Mutating a minibinder against a Streptomyces SUKH-3 domain protein

The target is a SUKH-3 domain containing protein from Streptomyces: MTTQETHRWSENTERALRAAGWFPGRQVETAHWEAALEERGGFEIHRAARVFLQEFGGLQVERAPAMSALGRTPFVLDPLAAEWEEEIFDVLGEQAGVPLYPVGATDRGGIYLGLSPKGAMYSGLDYVQLVAETPDAALERLVEVERRNS

The starting minibinder is: MYRVKVRLYRRDPETGALRLRRSFSIDAPDLGEATILAYARAFLAEAGDADLLADPANVVFRVPKARRLA

The two are predicted to dock like this:
């Protein structure tokens, strides 16, 4: 029974995702990303990454707080940011102890985002960091980063 | 026109070890070394990463892949 209210995100995070083009039930084709990354990196998609990209793939998500000059660089949920980056993802996966599939980037492409088969999101370039154990929590952390001490 | 993957490393001057600092793609008109470097430097300046080019003797670029654009 699922009628208990479920909160995926804070109001601010949901607003940012909707502004980027997300809506409940969003589903996009992922086949061209899967084919390109297999061809240009040998990446093999797992179910958690496919489900994530079906819902969120292609979005560019802003982090600007309301009425603030603290605009931040958006993050992009475009897995093709990692074309030919199998070497980097191999290193990040070894550090994380799990295989990672590319799902996007932050910092204008300077930091990659990857998902494990269990759906944990990691970020990194030369050193891996866990963003969150679930995709929903990871998206919230990526949007809400400026709410920490600056 | 070519899509070129470029990686920037910085060398630790004491140990000689390379540390990856940026990986990015550029669209360059040819695969000449001077052309790729010029476009890579322009990318880094536009991205706000010009500080990664400090101490040029310890900056290393590598190009693992390139493909011709249609």
């Amino acid at each position: 029974m699922t009628t208990q209210e479920t909160h995926r995100w804070s109001e601010n995070t949901e607003r940012a995702l909707r502004a980027a083009g997300w809506f409940p039930g969003r589903q996009v084709e992922t086949a061209h990303w899967e084919a390109a990354l297999e061809e240009r990196g040998g990446f093999e998609i797992h179910r958690a990454a496919r489900v994530f990209l079906q819902e969120f793939g292609g979005l560019q998500v802003e982090r600007a707080p309301a009425m603030s000059a603290l605009g931040r660089t958006p993050f992009v949920l475009d897995p093709l940011a990692a074309e030919w980056e199998e070497e980097i993802f191999d290193v990040l996966g070894e550090q994380a102890g799990v295989p990672l599939y590319p799902v996007g980037a932050t910092d204008r492409g300077g930091i990659y985002l990857g998902l494990s088969p269990k759906g944990a999101m990691y970020s990194g370039l030369d050193y891996v960091q866990l963003v969150a154990e679930t995709p929903d929590a990871a998206l919230e952390r990526l949007v809400e980063v400026e709410r920490r001490n600056s | 026109m070519y899509r070129v993957k470029v990686r920037l490393y910085r060398r630790d001057p004491e140990t000689g070890a390379l540390r990856l600092r940026r990986s990015f793609s550029i669209d360059a008109p040819d695969l000449g070394e001077a052309t790729i470097l010029a476009y890579a430097r322009a990318f880094l300046a536009e991205a706000g990463d010009a500080d990664l080019l400090a101490d040029p003797a310890n900056v290393v670029f590598r190009v693992p892949k390139a493909r011709r654009l249609a």

All structures here are modelled and all binding effects are predicted from those models, so nothing has been measured.

1. Does K5G+R67E make the binder stick better to the target? No, predicted binding is far worse. Binder K5, on strand 1, lies against target W84 and E85, pairs with E85 and hydrogen-bonds to the E83 backbone; glycine merely grazes W84. On strand 4, binder E67 trades a salt bridge with target E83 for one with target R40. Binder R7 also loses a hydrogen bond to the target backbone. Uncovering W84 may be costly, but neither mutation is isolated. The starting design remains the incumbent, the best so far.

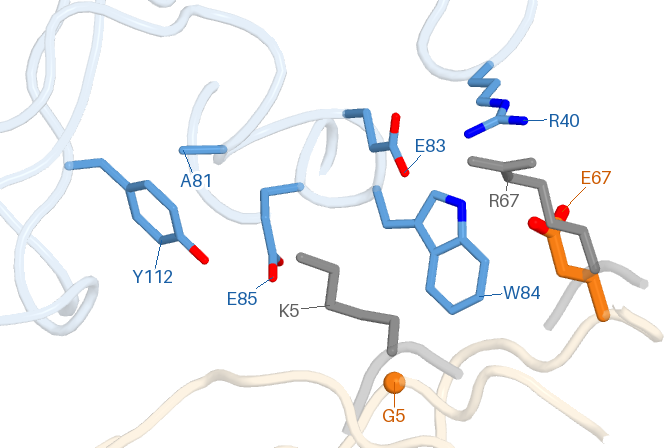
K5G+R67E near target R40, E83, W84 and E85, with old side chains gray, new ones orange and target residues blue. Only one of the repeated predictions is pictured each time, with dashes for its possible hydrogen bonds; only those that persist from model to model count as bonds in the text.

2. What is the verdict on A47L+K65Y: tighter, looser or the same? Far looser, by prediction, so the incumbent stays. Binder A47, on the helix, brushes target R108, while binder K65, on strand 4, rests against target W84. The larger replacements may fit poorly, but the mutant cannot be placed reliably on the target, leaving the cause open.

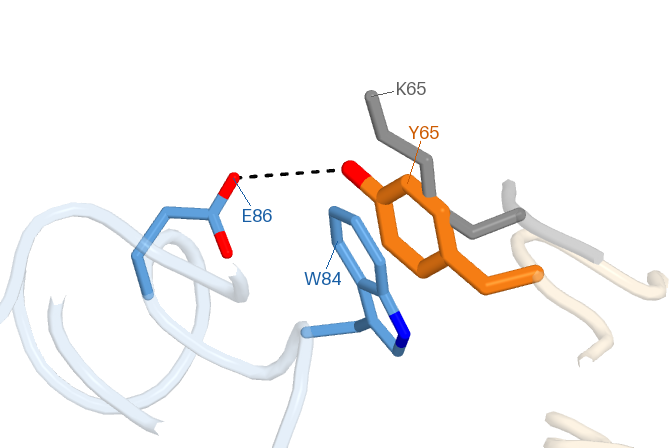
K65Y beside target W84 and E86.

3. Is binding increased, decreased or unchanged by R3Y+R22Y? Greatly decreased, according to the model, and both mutations are dropped. Binder R3, on strand 1, only skims target E83 and W84. Binder R22, on strand 2, hydrogen-bonds to the backbone of target R108 and lies against G110. A rigid tyrosine may suit that loop less than a flexible arginine does, though the mutant yields no dependable complex to check.

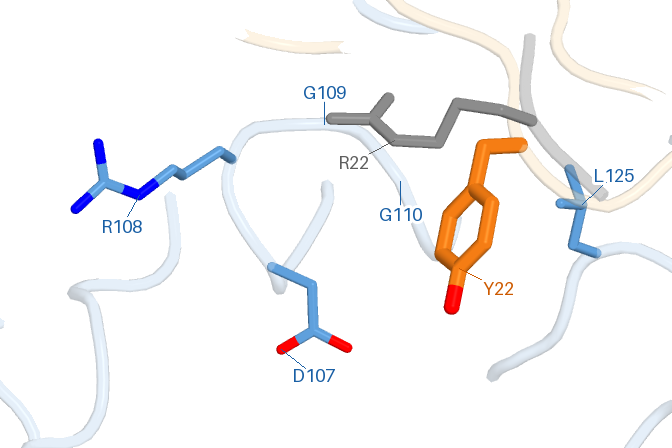
R22Y near target R108, G109 and G110.

4. Is the L20I+A47V mutant a better binder than the incumbent? Yes, it is predicted to be better, and it becomes the incumbent. On strand 2, binder I20 keeps leucine's contacts with target I88 and L125 and adds D126. On the helix, binder V47 settles against target R108, which alanine hardly reached. Both branched side chains plausibly fill space more snugly, although their shares of the gain cannot be separated.

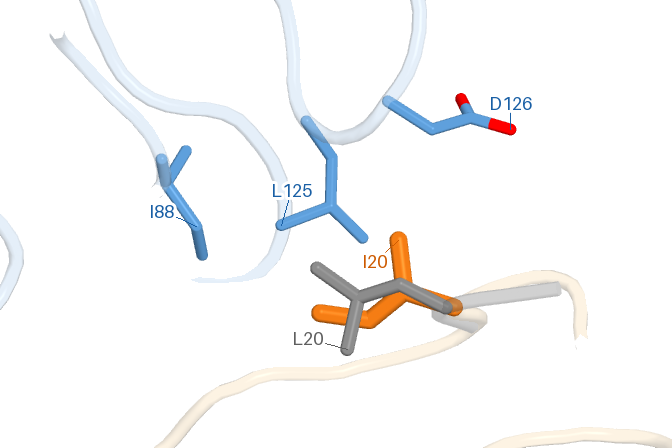
L20I with target I88, L125 and D126.

5. Would R7I+R19Q help the binder hold on to the target? No, it makes predicted binding much worse and is discarded. Binder R7, on strand 1, forms salt bridges with target E85 and E87, and binder R19, on strand 2, forms one with target D126. The mutant has no trustworthy placement, but removing two positive charges opposite acidic residues is a likely cause.

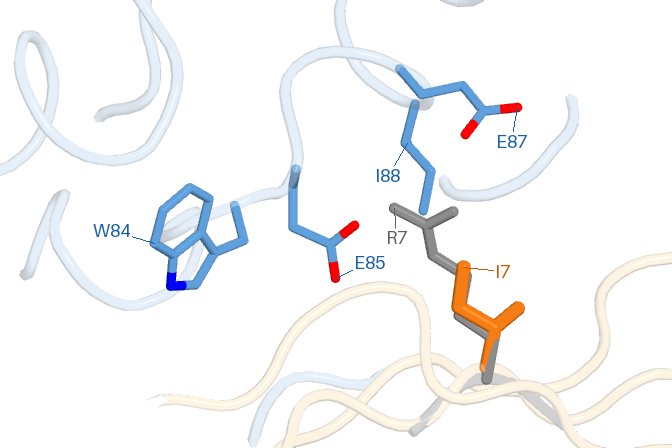
R7I laid onto the earlier design's pose, near target W84, E85, E87 and I88.

6. Tighter, looser or the same with R7H+L37R? Looser, the model predicts, so neither is kept. Binder H7 hydrogen-bonds to target E85 and touches I88, but lacks arginine's salt bridges to E85 and E87. Binder position 37, on the helix, makes no lasting target contact either way. Elsewhere, binder S23 gains a hydrogen bond to target Y112, and binder R67 stops leaning on target R40. A shorter, mostly neutral histidine probably replaces arginine only in part.

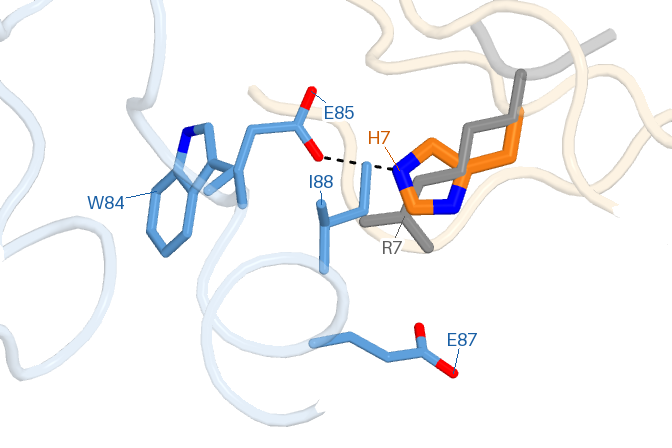
R7H among target W84, E85, E87 and I88.

7. How should the effect of R21Y+V47D on binding be classified? As a large predicted decrease, which leaves the incumbent in place. Binder R21, on strand 2, scarcely reaches target L125, while binder V47 rests on target R108. Aspartate might seem a natural partner for that arginine, but it gives up valine's nonpolar surface. Without a reliable model of the bound mutant, either mutation could be responsible.

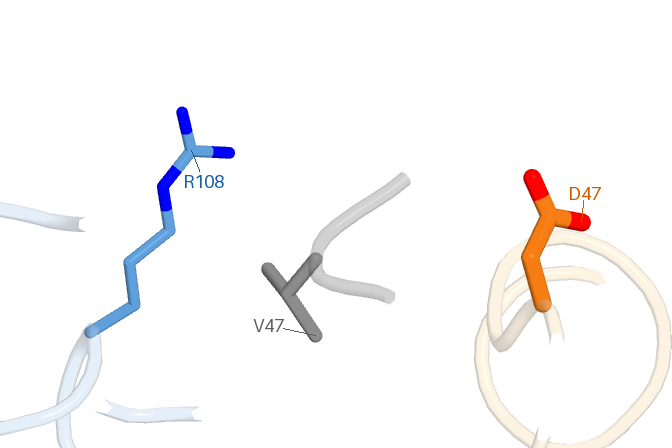
V47D laid onto the earlier design's pose, beside target R108.

8. Does the R3Y+E46Y version outdo the incumbent? No, it is expected to be a far poorer binder and is set aside. Binder R3 has only glancing contact with target E83, as does the binder's helix residue E46 with target R108. The mutant's position on the target is uncertain, and those faint contacts do not explain so large a loss.

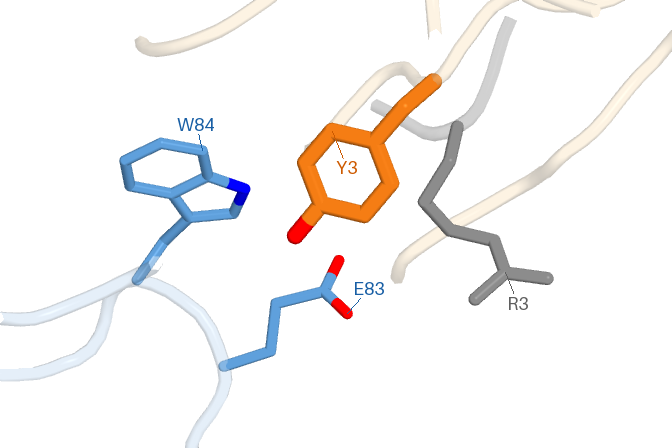
R3Y laid onto the earlier design's pose, near target E83 and W84.

9. Does R7N alone make the binder stick better? No, computed binding is far worse, so arginine stays. Asparagine is neutral and much shorter, and cannot reproduce the salt bridges from binder R7 to target E85 and E87. No convincing complex emerges, but this single mutation shows that the position matters, probably through both charge and reach.

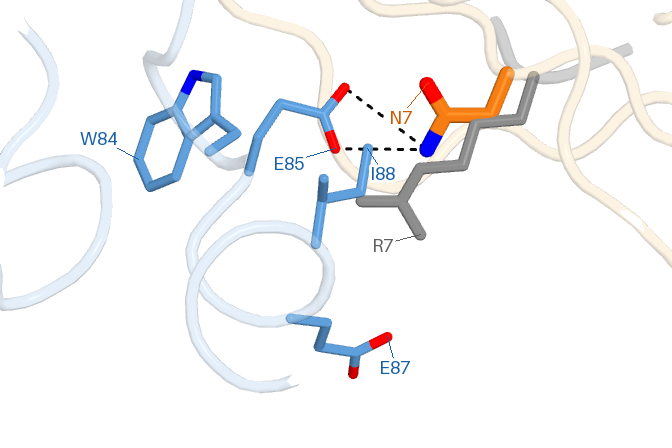
R7N near target W84, E85, E87 and I88.

10. Does E46D+K65Y leave binding tighter, looser or the same? Looser in the prediction, and the incumbent holds. Binder D46 loses glutamate's faint contact with target R108, while binder Y65 lies against target W84 as lysine did. Nearby, binder R67 loses its packing against target R40 and its salt bridge with target E83. The cost may therefore come partly from disturbing a neighbor.

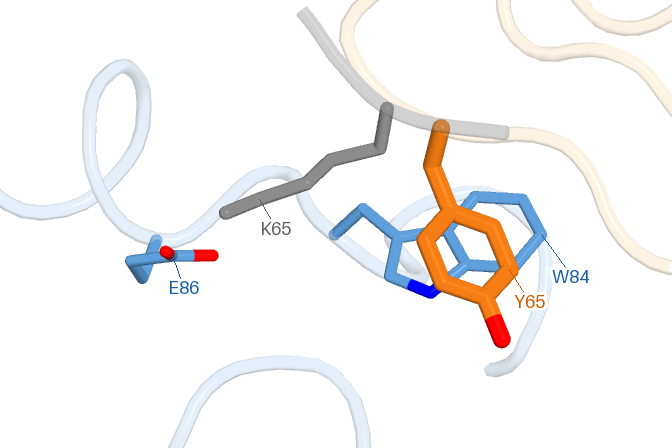
K65Y next to target W84 and E86.

11. Does R7N+R67Y increase binding, decrease it or leave it unchanged? It sharply decreases predicted binding and is not carried forward. In the incumbent, binder R7 pairs with target E85 and E87, and binder R67 pairs with target E83 while sitting close to the like charge of target R40. The mutant cannot be positioned with confidence. Any repulsion that tyrosine relieves evidently fails to rescue R7N, which is damaging by itself.

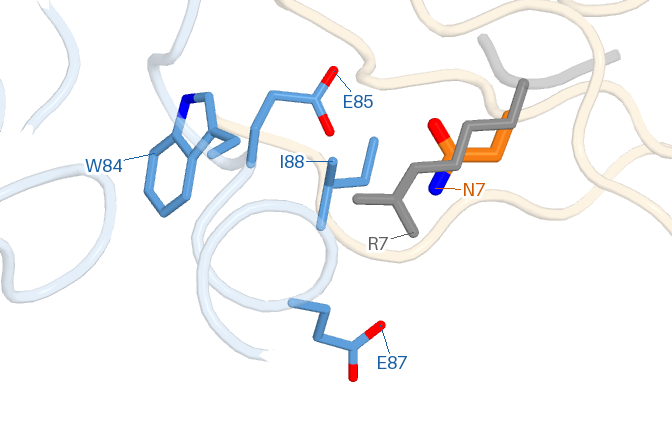
R7N with target W84, E85, E87 and I88.

12. Is R3Y+F43T an improvement on the incumbent? No, it is modelled as a much poorer binder and is dropped. Binder Y3 gains packing against target W84, but binder T43 loses phenylalanine's light touch on target R108, and binder R67 no longer rests on target R40. These changes hardly explain the size of the loss. F43 sits on the helix and might support the binder's own fold, though every mutant containing R3Y has also fared badly.

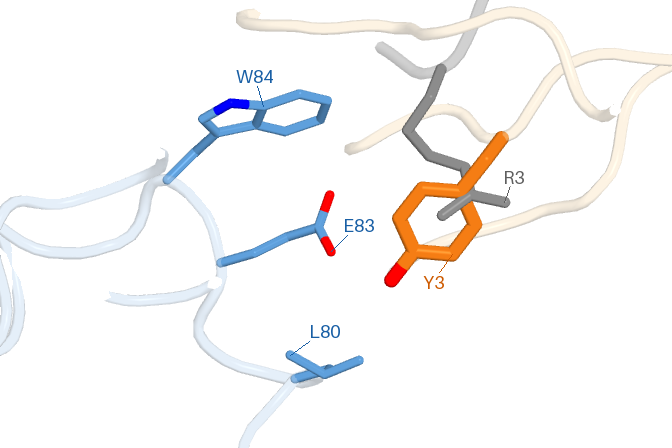
R3Y near target L80, E83 and W84.

13. Would S25K+A34G give the binder a better grip? Yes, it improves predicted binding, and both mutations join the incumbent. Binder S25, on strand 2, has no stable target contact, whereas lysine reaches target E83, lying along it and forming a salt bridge, and hydrogen-bonds to the backbone of target L80. Binder R67 meanwhile gives up its E83 bridge and its packing against target R40. Binder position 34, on the helix, stays out of steady contact, so lysine is the likelier contributor, although it is not tested alone.

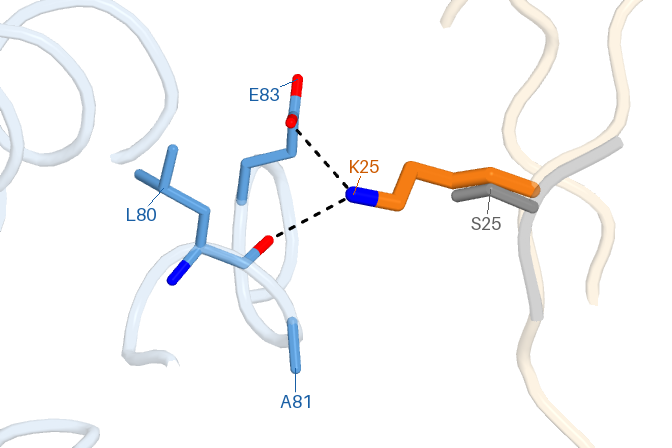
S25K beside target L80, A81 and E83.

14. What is the verdict on R22F+S23T? Much looser predicted binding, so the incumbent stands. On strand 2, binder R22 hydrogen-bonds to the backbone of target R108 and G109; phenylalanine's ring cannot, and only grazes G110 and L125. Binder T23 exchanges serine's hydrogen bond to target E85 for bonds to target Y112 and the G109 backbone. Binder K5 gains hydrogen bonds to target A81 and Y112, while binder R7 loses its bond to the target's W84 backbone. The new contacts apparently do not repay the old.

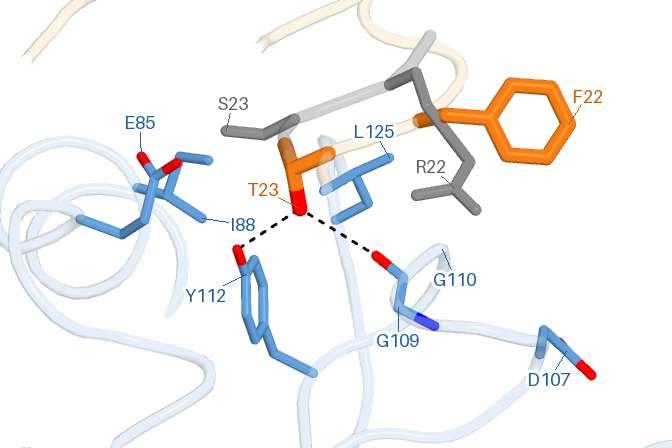
R22F+S23T among target E85, G109, G110, Y112 and L125.

15. Is binding increased, decreased or unchanged with R19H+I20Y? Greatly decreased, by computation, and neither is retained. Binder R19 pairs with target D126, and binder I20 nestles against target I88, L125 and D126. Histidine would largely remove the charge, and tyrosine may be too bulky for that patch. Both ideas are tentative, since the mutant has no well-defined bound arrangement.

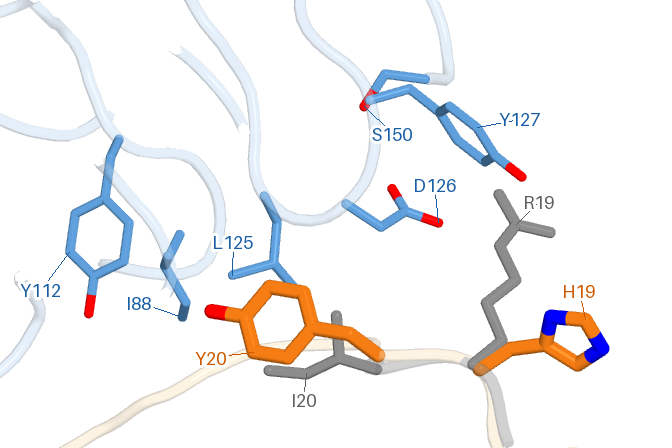
R19H+I20Y laid onto the earlier design's pose, near target I88, L125 and D126.

16. Is the K5L version a better binder than the incumbent? Yes, it is predicted to be better and takes over as incumbent. Binder L5 stays against target W84 while giving up lysine's contacts with target E85, including the salt bridge. Binder R3 gains a bridge to target E83 as binder K25 loses its own, and K25 shifts its hydrogen bonding from the backbone of target L80 to that of A81 and E83. Binder R7 loses its bond to the W84 backbone. Covering the tryptophan seems to matter more at position 5 than charge does, which also fits the glycine result.

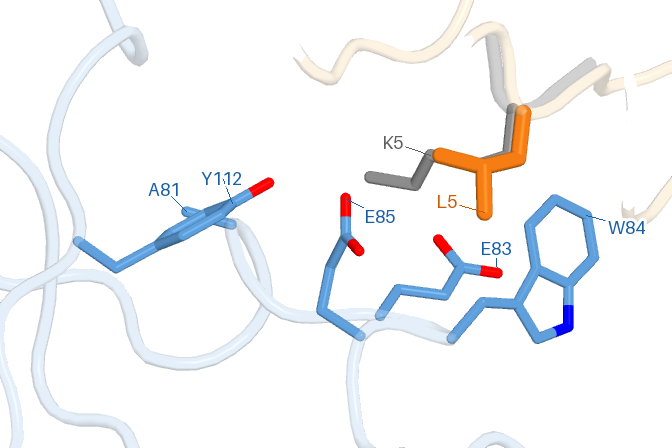
K5L near target A81, E83, W84 and E85.

17. Does S23Y make the binder stick better? No, it makes predicted binding far worse, and serine stays. Binder S23 hydrogen-bonds to target E85. Tyrosine also carries a hydroxyl, but at the end of a large ring that probably cannot fit the same space. The model offers no credible complex to confirm this.

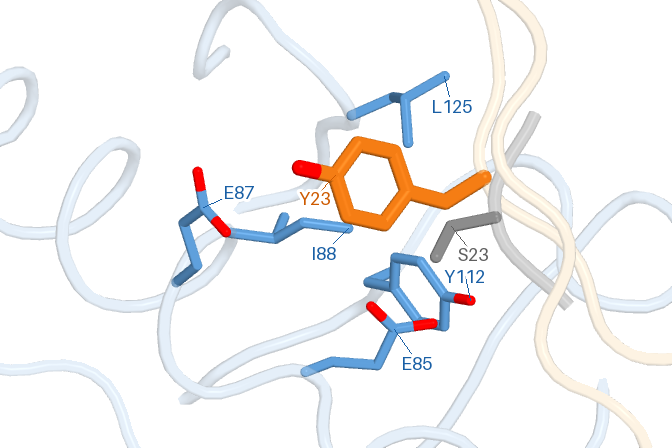
S23Y among target E85, I88, Y112 and L125.

The best design overall carries K5L+L20I+S25K+A34G+A47V, has a confidently modelled interface and is predicted to bind far better than the start: MYRVLVRLYRRDPETGALRIRRSFKIDAPDLGEGTILAYARAFLAEVGDADLLADPANVVFRVPKARRLA

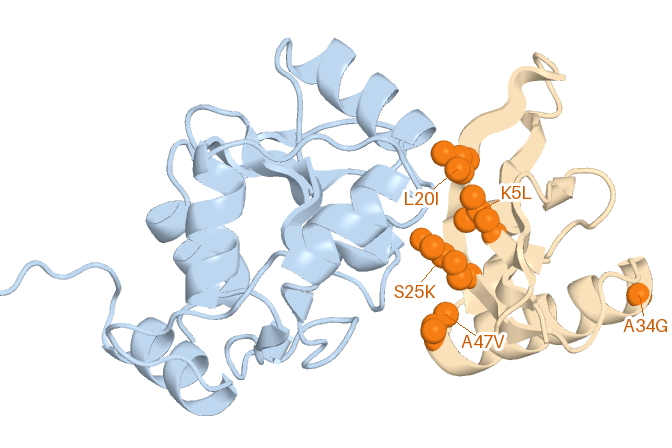
The whole final complex, with the target pale blue, the binder pale orange and side chains that differ from the start as orange spheres.

The predictions favor a binder that meets this target's acidic residues with long, positive side chains. The clearest case is binder R7, which bridges target E85 and E87. In the final design, binder R3 and R67 also pair with target E83, binder K25 with target E85, binder K65 with target E86, and binder R19 with target D126. Hydrogen bonds complete the polar network: binder R22 and K25 reach the target's backbone, and the small binder S23 reaches target E85.

Among these charges, the predictions favor moderately sized aliphatic side chains: leucine at binder position 5 against target W84, isoleucine at 20 against target I88 and L125, and valine at 47 against target R108, the last two supported only as a pair. They argue most directly against a short, neutral residue at binder position 7 and a bulky one at 23. New aromatic rings also deserve caution, since every mutant that introduces one is predicted to bind worse, although most carry a second mutation that may share the blame.